A phenylalanine carried on a loop stood out in this site on the type VI secretion system-associated protein TagF, from an uncultured Ruegeria species. Beside it ran a helical stretch of mixed polar and hydrophobic residues, and an 86-residue minibinder was modelled against both. All structures and effects on binding described here were computed, and none was measured.

Target sequence: MATGFFGKLPASGDFVARGLGPRIRPQLDRWLTLHLAQPARYPELWPETGLHALIEGPQLKLALIILPSHDAAGRHFPLAACCPVIAADQTGIEDWATILRPALHQAQTGALDPDALFATLRPIAPPAETADPLAPPVVWAKDAPAAPEVYLAHLFG

Starting binder: MTREEAKEEIKRLVRELGQEVTEETEEAIDLYLEFLLLNVSRVGDKEAVLENIEDLIKGGQGGYRIIPFKDQEELDKFIDILRKVR

In silico complex, binder last:
């Protein structure tokens, strides 16, 4: 499975998606909208790492690394890299996110447009498969994964 | 106004604007109502949340953001309904 992305970045005037199946994009969009669109208006409150997540997808679970962002008009919404996974744990997702994060930061500052970001993300290996996977949905920065409702209320609320 | 009452009022608005209330339309309505209730509860600032909804609609050109308000007047009617929820 390959890494794609969805969200906003300063180099584009609207929502952007690359490398996501047609059933993944709407589900990811809904999840990000519901949980993170409001917090994206306050980027200074986000952990430096961004947020890691494992959520349900249309067929497979979706590993995410998410940064606050905005479009060219300054309208706030996250930028999320996404990789479908069968079985991933905290370490596997964090290792994958560590590799992706520099490119996501470049896109977040406007230094990479959508095509350049996708070209950078596309060859990166997916999270390692594990015998002891996390159960979605969970979100975390550096500490223990927890349910989104609990984690995000603690972090942003 | 309850979430259920607001959903019915929004559906009436969509029909008044000459649009069909499809399954996708209902999903979009549910998303905005869920978003509103969750984030007002979390943040305690309804107007900030409503501004966020307005930004989501204006910056979205696809997917489930498919209530295509043609101008600010139509969008304002939608936001006014949301303002009345709980």
């Amino acid at each position: 499975m390959a890494t794609g992305f969805f969200g906003k970045l300063p180099a584009s005037g609207d929502f952007v998606a690359r490398g996501l199946g047609p059933r993944i994009r709407p589900q990811l969009d809904r999840w990000l909208t519901l949980h993170l669109a409001q917090p994206a208006r306050y980027p200074e409150l986000w952990p430096e790492t961004g947020l890691h997540a494992l959520i349900e997808g249309p067929q497979l679970k979706l590993a995410l690394i998410i940064l606050p962002s905005h479009d060219a008009a300054g309208r706030h919404f996250p930028l999320a890299a996404c990789c479908p996974v069968i079985a991933a744990d905290q370490t596997g997702i964090e290792d994958w996110a560590t590799i992706l994060r520099p490119a996501l930061h470049q896109a977040q500052t406007g230094a990479l447009d959508p095509d350049a970001l996708f070209a950078t993300l596309r060859p990166i290996a997916p999270p390692a498969e594990t015998a002891d996977p996390l159960a979605p949905p969970v979100v975390w920065a550096k500490d223990a994964p927890a349910a989104p409702e609990v984690y995000l209320a603690h972090l942003f609320g | 106004m309850t979430r259920e009452e607001a959903k019915e009022e929004i559906k009436r608005l969509v029909r008044e604007l000459g649009q069909e209330v499809t399954e996708e339309t209902e999903e979009a309505i549910d998303l905005y109502l869920e978003f509103l209730l969750l984030n007002v509860s979390r943040v305690g600032d309804k107007e900030a949340v409503l501004e966020n909804i307005e930004d989501l609609i204006k910056g979205g050109q696809g997917g489930y953001r498919i209530i295509p308000f043609k101008d600010q007047e139509e969008l304002d009617k939608f936001i006014d309904i949301l303002r009345k929820v709980r």

In the starting model, Leu31, Phe35 and Leu38 of the binder's second helix covered a patch formed by target Thr33, Leu34, Ala37 and Gln38. From the third helix, Glu51 and Asp55 formed salt bridges with target Arg41, while Leu56 rested on target Ala37 and Phe77. In the following loop, binder Tyr64 and Arg65 engaged target Asp29 and Thr33. Each mutant was made from, and compared with, the best design so far, called the baseline.

Gly62Thr was predicted to leave binding about the same. The glycine, in the binder's loop, had no steady partner, and the threonine only grazed target Phe15, Arg25 and Asp29. Elsewhere, binder Arg42 picked up packing against target Ala153. There seemed to be room for a small side chain, but little for it to hold in this pose. The substitution was not kept.

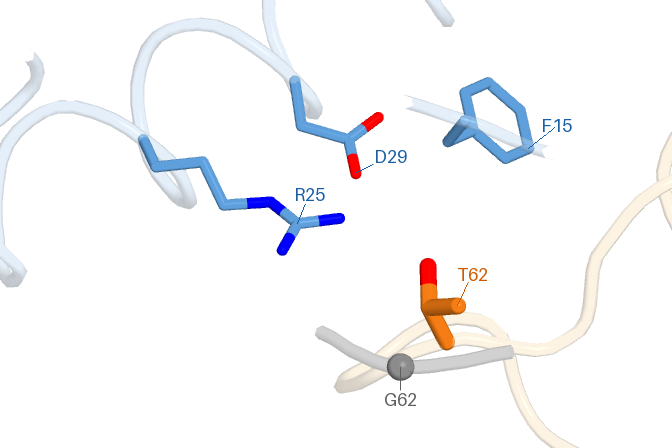
Gly62Thr near target Phe15, Arg25 and Asp29, with the old residue in gray, the new side chain in orange and target residues in blue. These views use one predicted model apiece and draw its polar contacts as dashes; the discussion ignores those that don't recur across predictions.

Arg42Glu was predicted to weaken binding greatly and was dropped. The arginine, on the binder's second helix, had hydrogen-bonded to the backbone of target His35, and the mutant could not be placed reliably on the target. Glutamate cannot donate a hydrogen bond to a backbone carbonyl and also reverses the charge, either of which may have mattered.

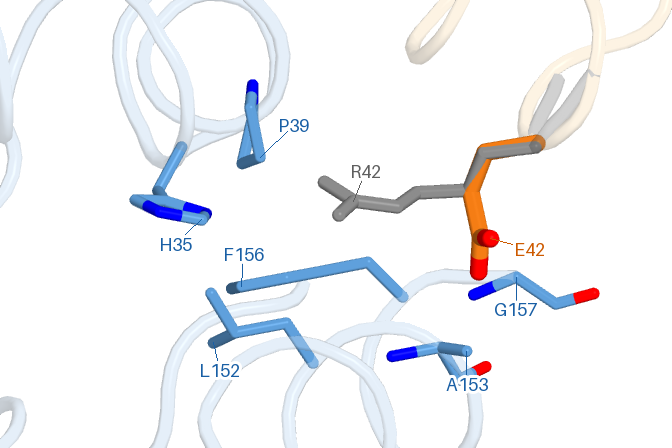
Arg42Glu laid onto the baseline pose, with target His35, Pro39, Leu152 and Ala153.

Lys58Asn/Arg65Lys was predicted to be harmless but no improvement, so the baseline stood. On the third helix, Asn58 gave up the lysine's faint contact with target Arg75. In the loop, Lys65 kept none of the arginine's packing on target Phe15, salt bridge to Asp29 or hydrogen bond to Thr33, although binder Tyr64 gained packing on that threonine. The arginine's contacts therefore appeared dispensable here, or were compensated.

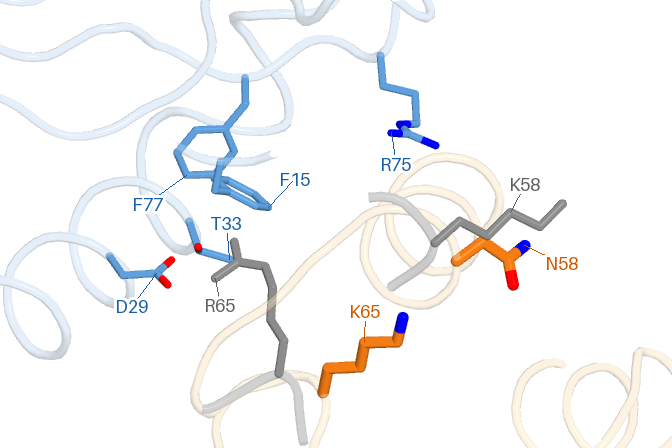
Lys58Asn/Arg65Lys with target Phe15, Asp29, Thr33, Arg75 and Phe77.

Phe35Trp was expected to hurt binding severely and was discarded. The phenylalanine had reached from the second helix to lie among target Thr33, Leu34, Ala37 and Gln38. With tryptophan, no dependable binding mode emerged. The larger indole probably did not fit a patch that had accommodated a phenyl ring.

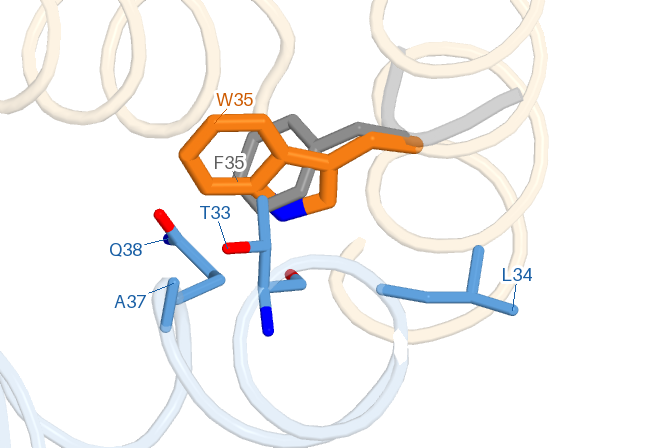
Phe35Trp with target Thr33, Leu34, Ala37 and Gln38.

Leu31Val/Leu56Val was predicted to weaken binding and was not carried forward. Val31 still met target Thr33 and added Arg30, while Val56 kept target Phe77 but lost Ala37. The third helix gained contacts with target Lys8, Phe15 and Arg75, but binder Leu38, Arg42 and Arg65 let go of target Leu34, His35 and Thr33, respectively. The shorter side chains may have shifted the binder away from the target helix, though neither substitution could be blamed alone.

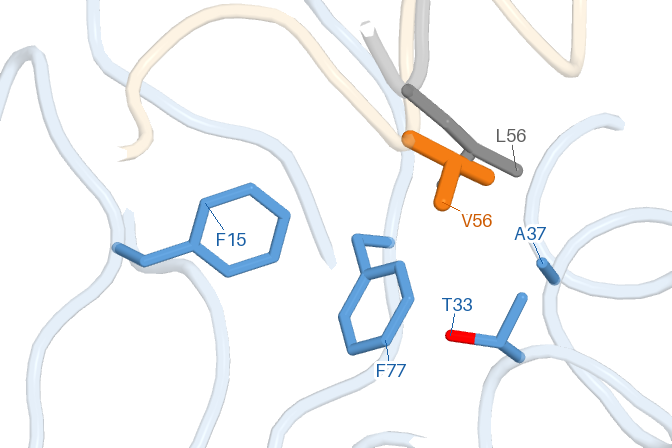
Leu56Val with target Phe15, Thr33, Ala37 and Phe77.

Leu31His/Asn52Asp was predicted to be harmful, leaving the baseline unchanged. His31 spread from target Thr33 onto Arg30 and Leu34. On the third helix, Asp52 traded a hydrogen bond to the backbone of target Gln38 for a salt bridge with Arg41. However, binder Glu51 lost its own bridge to that arginine, and binder Phe35 and Asn39 lost packing on target Ala37 and Gln38, respectively. The new ion pair may merely have replaced an old one while nearby packing loosened.

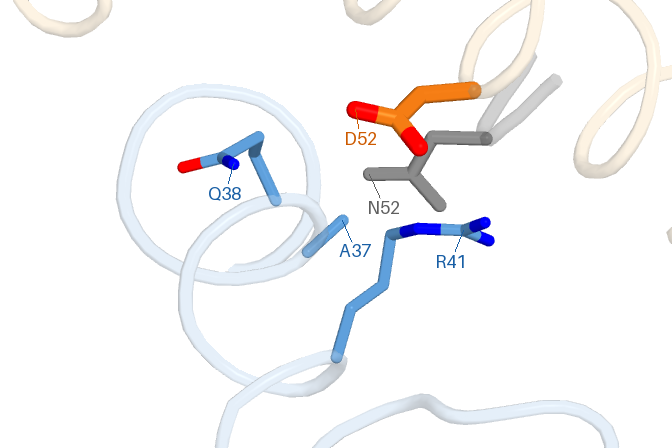
Asn52Asp with target Ala37, Gln38 and Arg41.

Phe35His was predicted to weaken binding sharply and was rejected. The packing across target Thr33, Leu34, Ala37 and Gln38 gave way to an uncertain placement of the whole binder. A smaller, more polar ring had now fared poorly, as had a larger one, suggesting that this patch suited both the size and the hydrophobicity of phenylalanine.

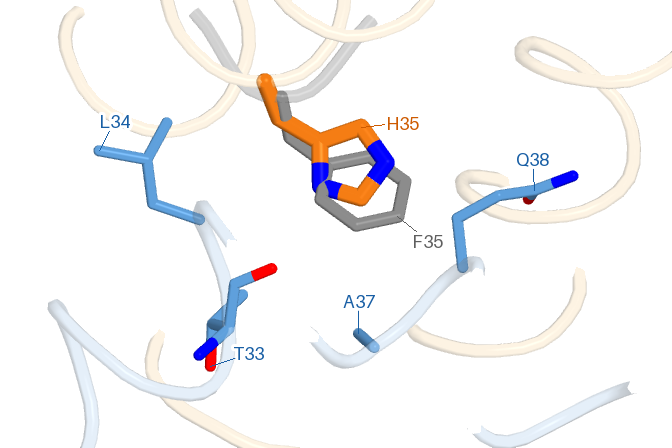
Binder Phe35His with target Thr33, Leu34, Ala37 and Gln38.

Arg65Glu was expected to hurt and was set aside. The glutamate retained none of the arginine's contacts with target Phe15, Asp29 and Thr33. Binder Gln61 and Tyr64 gained packing, but Leu31 came off target Thr33 and Leu56 came off target Phe77. Since lysine had lost the same direct contacts without an evident penalty, the likelier cause was a negative charge introduced near target Asp29.

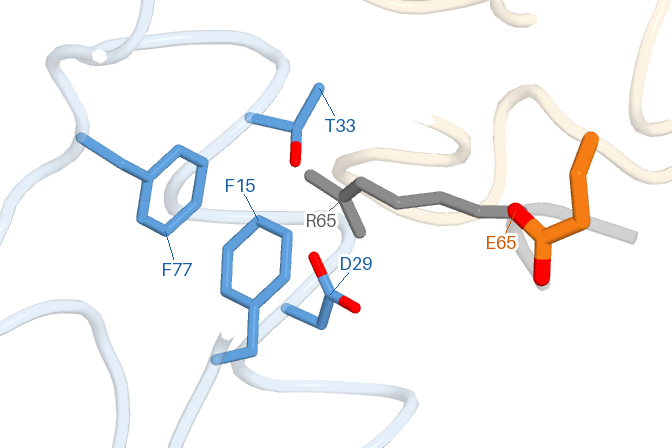
Arg65Glu with target Phe15, Asp29, Thr33 and Phe77.

Leu56Val/Gly59Arg was predicted to be very harmful and was dropped. No trustworthy pose was found. In the baseline's third helix, Leu56 had packed against target Ala37 and Phe77, and Gly59 had lightly touched target Lys8, Asp14, Phe15 and Arg75. An arginine there may have crowded the interface and repelled the basic residues. Its effect was not isolated, however, and Val56 had already appeared in an unfavorable pair.

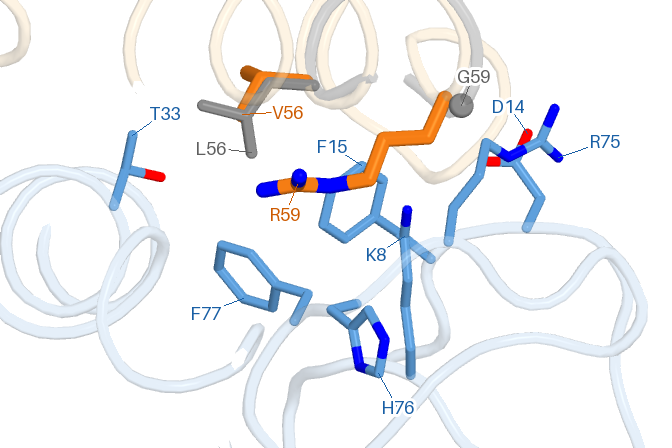
Leu56Val/Gly59Arg laid onto the baseline pose, with target Lys8, Asp14, Phe15, Arg75 and Phe77.

Glu27Lys/Tyr64Ala was expected to hurt greatly and was not retained. It too lacked a reliable pose. Glu27, on the second helix, had made no lasting target contact, whereas Tyr64 had lain against target Asp29 and Arg30 and hydrogen-bonded to them and to Thr33. Removing the tyrosine was the more plausible cause, although the charge reversal could have contributed.

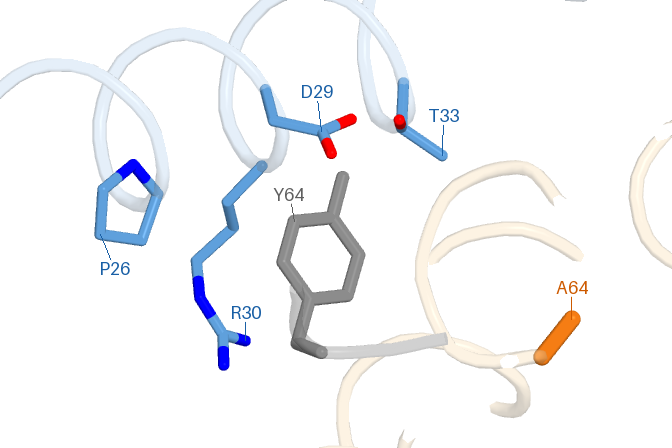
Tyr64Ala laid onto the baseline pose, with target Pro26, Asp29, Arg30 and Thr33.

Ala48Pro was predicted to strengthen binding and became the new baseline. The alanine, on the third helix, had brushed target Arg41 and Tyr42, and the proline added only a light touch on Gln38. A turn away, binder Asn52 exchanged its hydrogen bond to the backbone of target Gln38 for bonds to that residue's side chain and the Ala37 backbone. Proline restricts the main chain and may have helped indirectly, by positioning the helix.

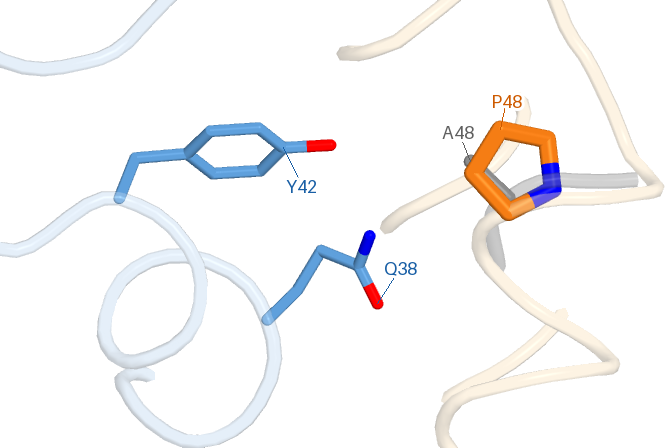
Ala48Pro with target Gln38 and Tyr42.

Leu56Gln/Gly60Asp was expected to help and was carried forward with Pro48. Gln56 touched target Ala37 and Phe77 more lightly than leucine had. In the binder's loop, Asp60 packed against target Phe15, which glycine had only skimmed, despite lying near the like charge of target Asp14. New backbone hydrogen bonds joined binder Gly59 to target Lys8, and binder Gln61 and Gly62 to target Asp14. These may have outweighed the packing that binder Tyr64 lost on target Pro26 and Arg30, but this mutant could not separate the two substitutions.

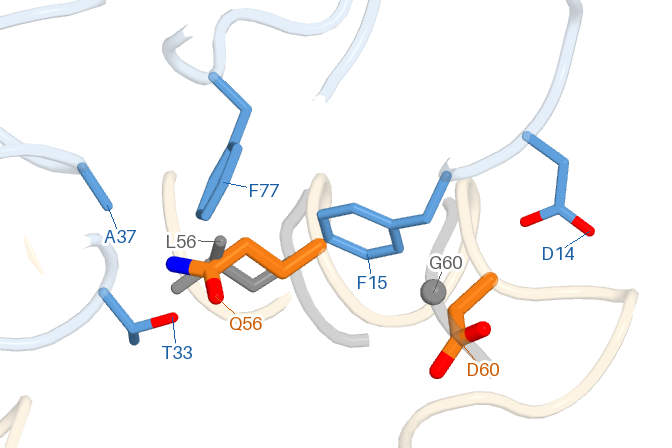
Leu56Gln/Gly60Asp with target Asp14, Phe15, Thr33, Ala37 and Phe77.

Gly62Thr was predicted to be helpful on this baseline and was kept. The threonine preserved the glycine's backbone hydrogen bond to target Asp14 and added a bond from its hydroxyl, while binder Gln61 gained packing on the same aspartate. The gain came even though binder Arg65 now sat near the like charge of target Arg25. The same substitution had earlier made no difference, so its value probably depended on the loop first being brought against Asp14.

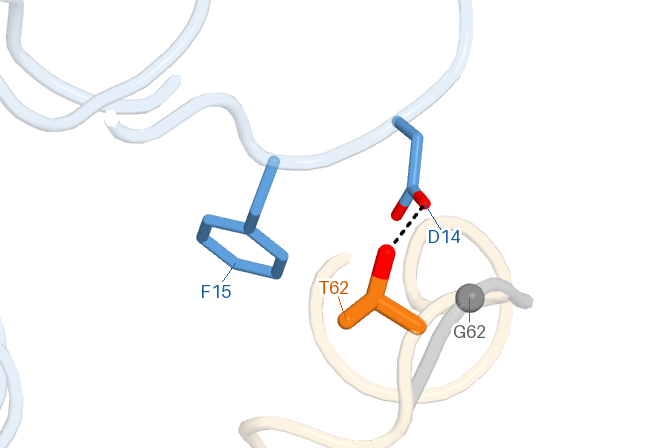
Gly62Thr with target Asp14 and Phe15.

Glu34Asp was predicted to be neutral and was not adopted. Shortening this second-helix side chain reduced its packing on target Leu34 to a slight touch, while binder Leu31 gained contact with that leucine. One contact may simply have made up for the other.

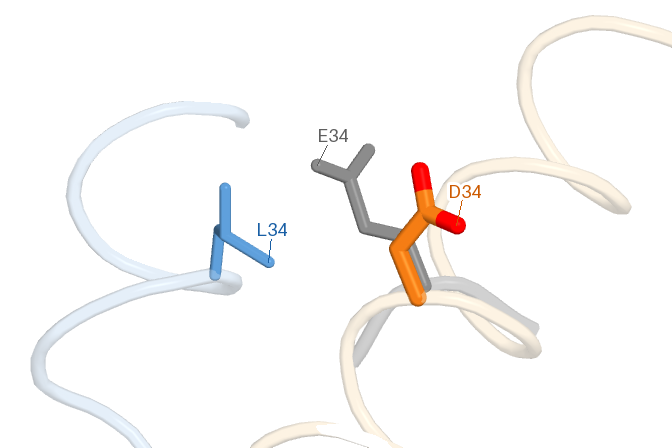
Binder Glu34Asp with target Leu34.

Gln56Leu was predicted to weaken binding, so glutamine stayed. Both side chains packed against target Phe77. With leucine restored, binder Leu31 gained contact with target Leu34 and binder Arg65 was no longer close to target Arg25, neither of which explained the loss. The reversion did show that glutamine was favored in its own right in this background.

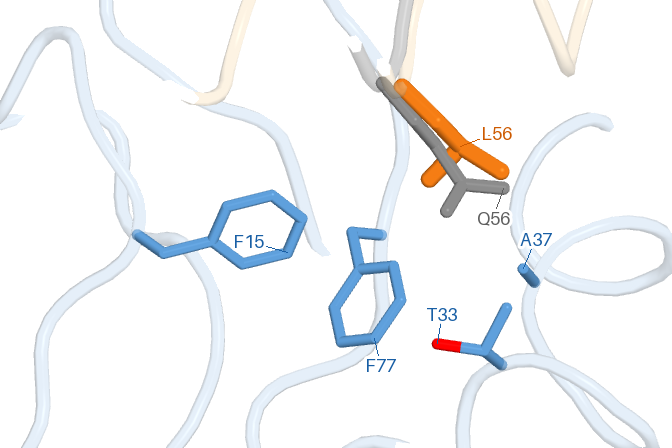
Gln56Leu with target Phe15, Thr33, Ala37 and Phe77.

Asp60Gln was expected to hurt severely, and aspartate was retained. The glutamine removed the like-charge pairing with target Asp14, but lost the packing on Phe15 and found no stable partner. Binder Asp55, Gln56 and Gly59 also lost contacts with target Arg75, Phe77 and Lys8, respectively, although binder Arg42 regained its bond to target His35. Aspartate may have supported a loop shape that seated this whole segment.

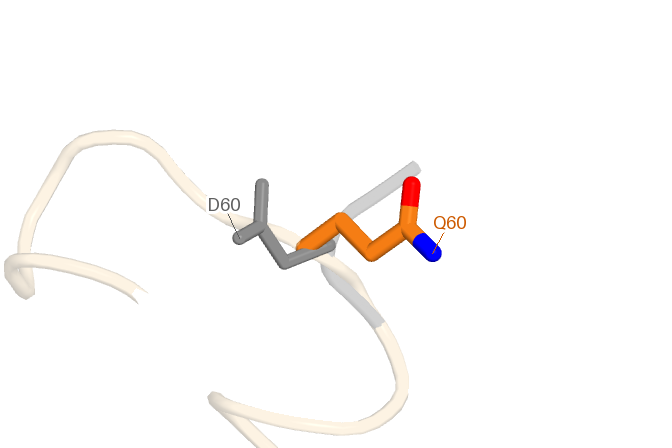
Asp60Gln, with the earlier binder laid onto the mutant's pose.

The best design overall was Ala48Pro/Leu56Gln/Gly60Asp/Gly62Thr. It was predicted to bind far better than the starting design, and its interface was modelled with confidence.

Final binder: MTREEAKEEIKRLVRELGQEVTEETEEAIDLYLEFLLLNVSRVGDKEPVLENIEDQIKGDQTGYRIIPFKDQEELDKFIDILRKVR

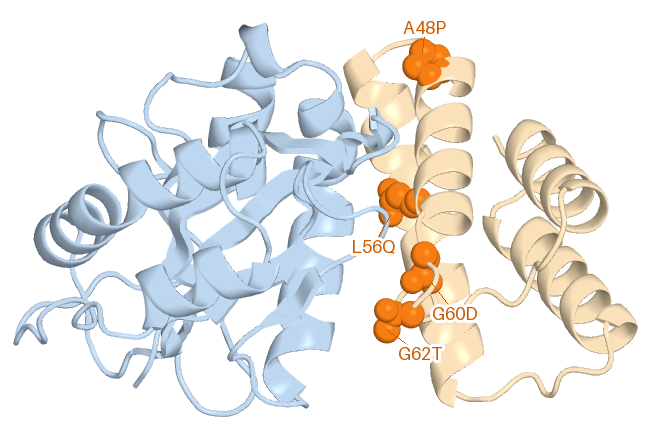
The final complex, with the target in pale blue, the binder in pale orange and side chains that differ from the start as orange spheres.

Along the target helix, the predictions favored phenylalanine at binder position 35, flanked by Leu31 and Leu38, with Arg42 retained. On the third helix they favored Pro48, an asparagine at 52 bonding to target Ala37 and Gln38, and glutamine over leucine at 56 beside target Phe77. Acidic residues at 51 and 55 paired with target Arg41, though neither was varied. Against target Lys8, Asp14 and Phe15, the preferred binder offered backbone hydrogen bonds, with glycine at 59, aspartate at 60 and, once that loop was seated, a threonine hydroxyl at 62. Binder Tyr64 ended against target Phe6, Phe15 and Arg25, and a basic residue suited position 65 near target Asp29.

The predictions argued against tryptophan or histidine at binder position 35, glutamate at 42 or 65, and glutamine at 60. Less certainly, because they were tested only in pairs, they also disfavored valine or histidine at 31, aspartate at 52, valine at 56, arginine at 59 and loss of the aromatic ring at 64.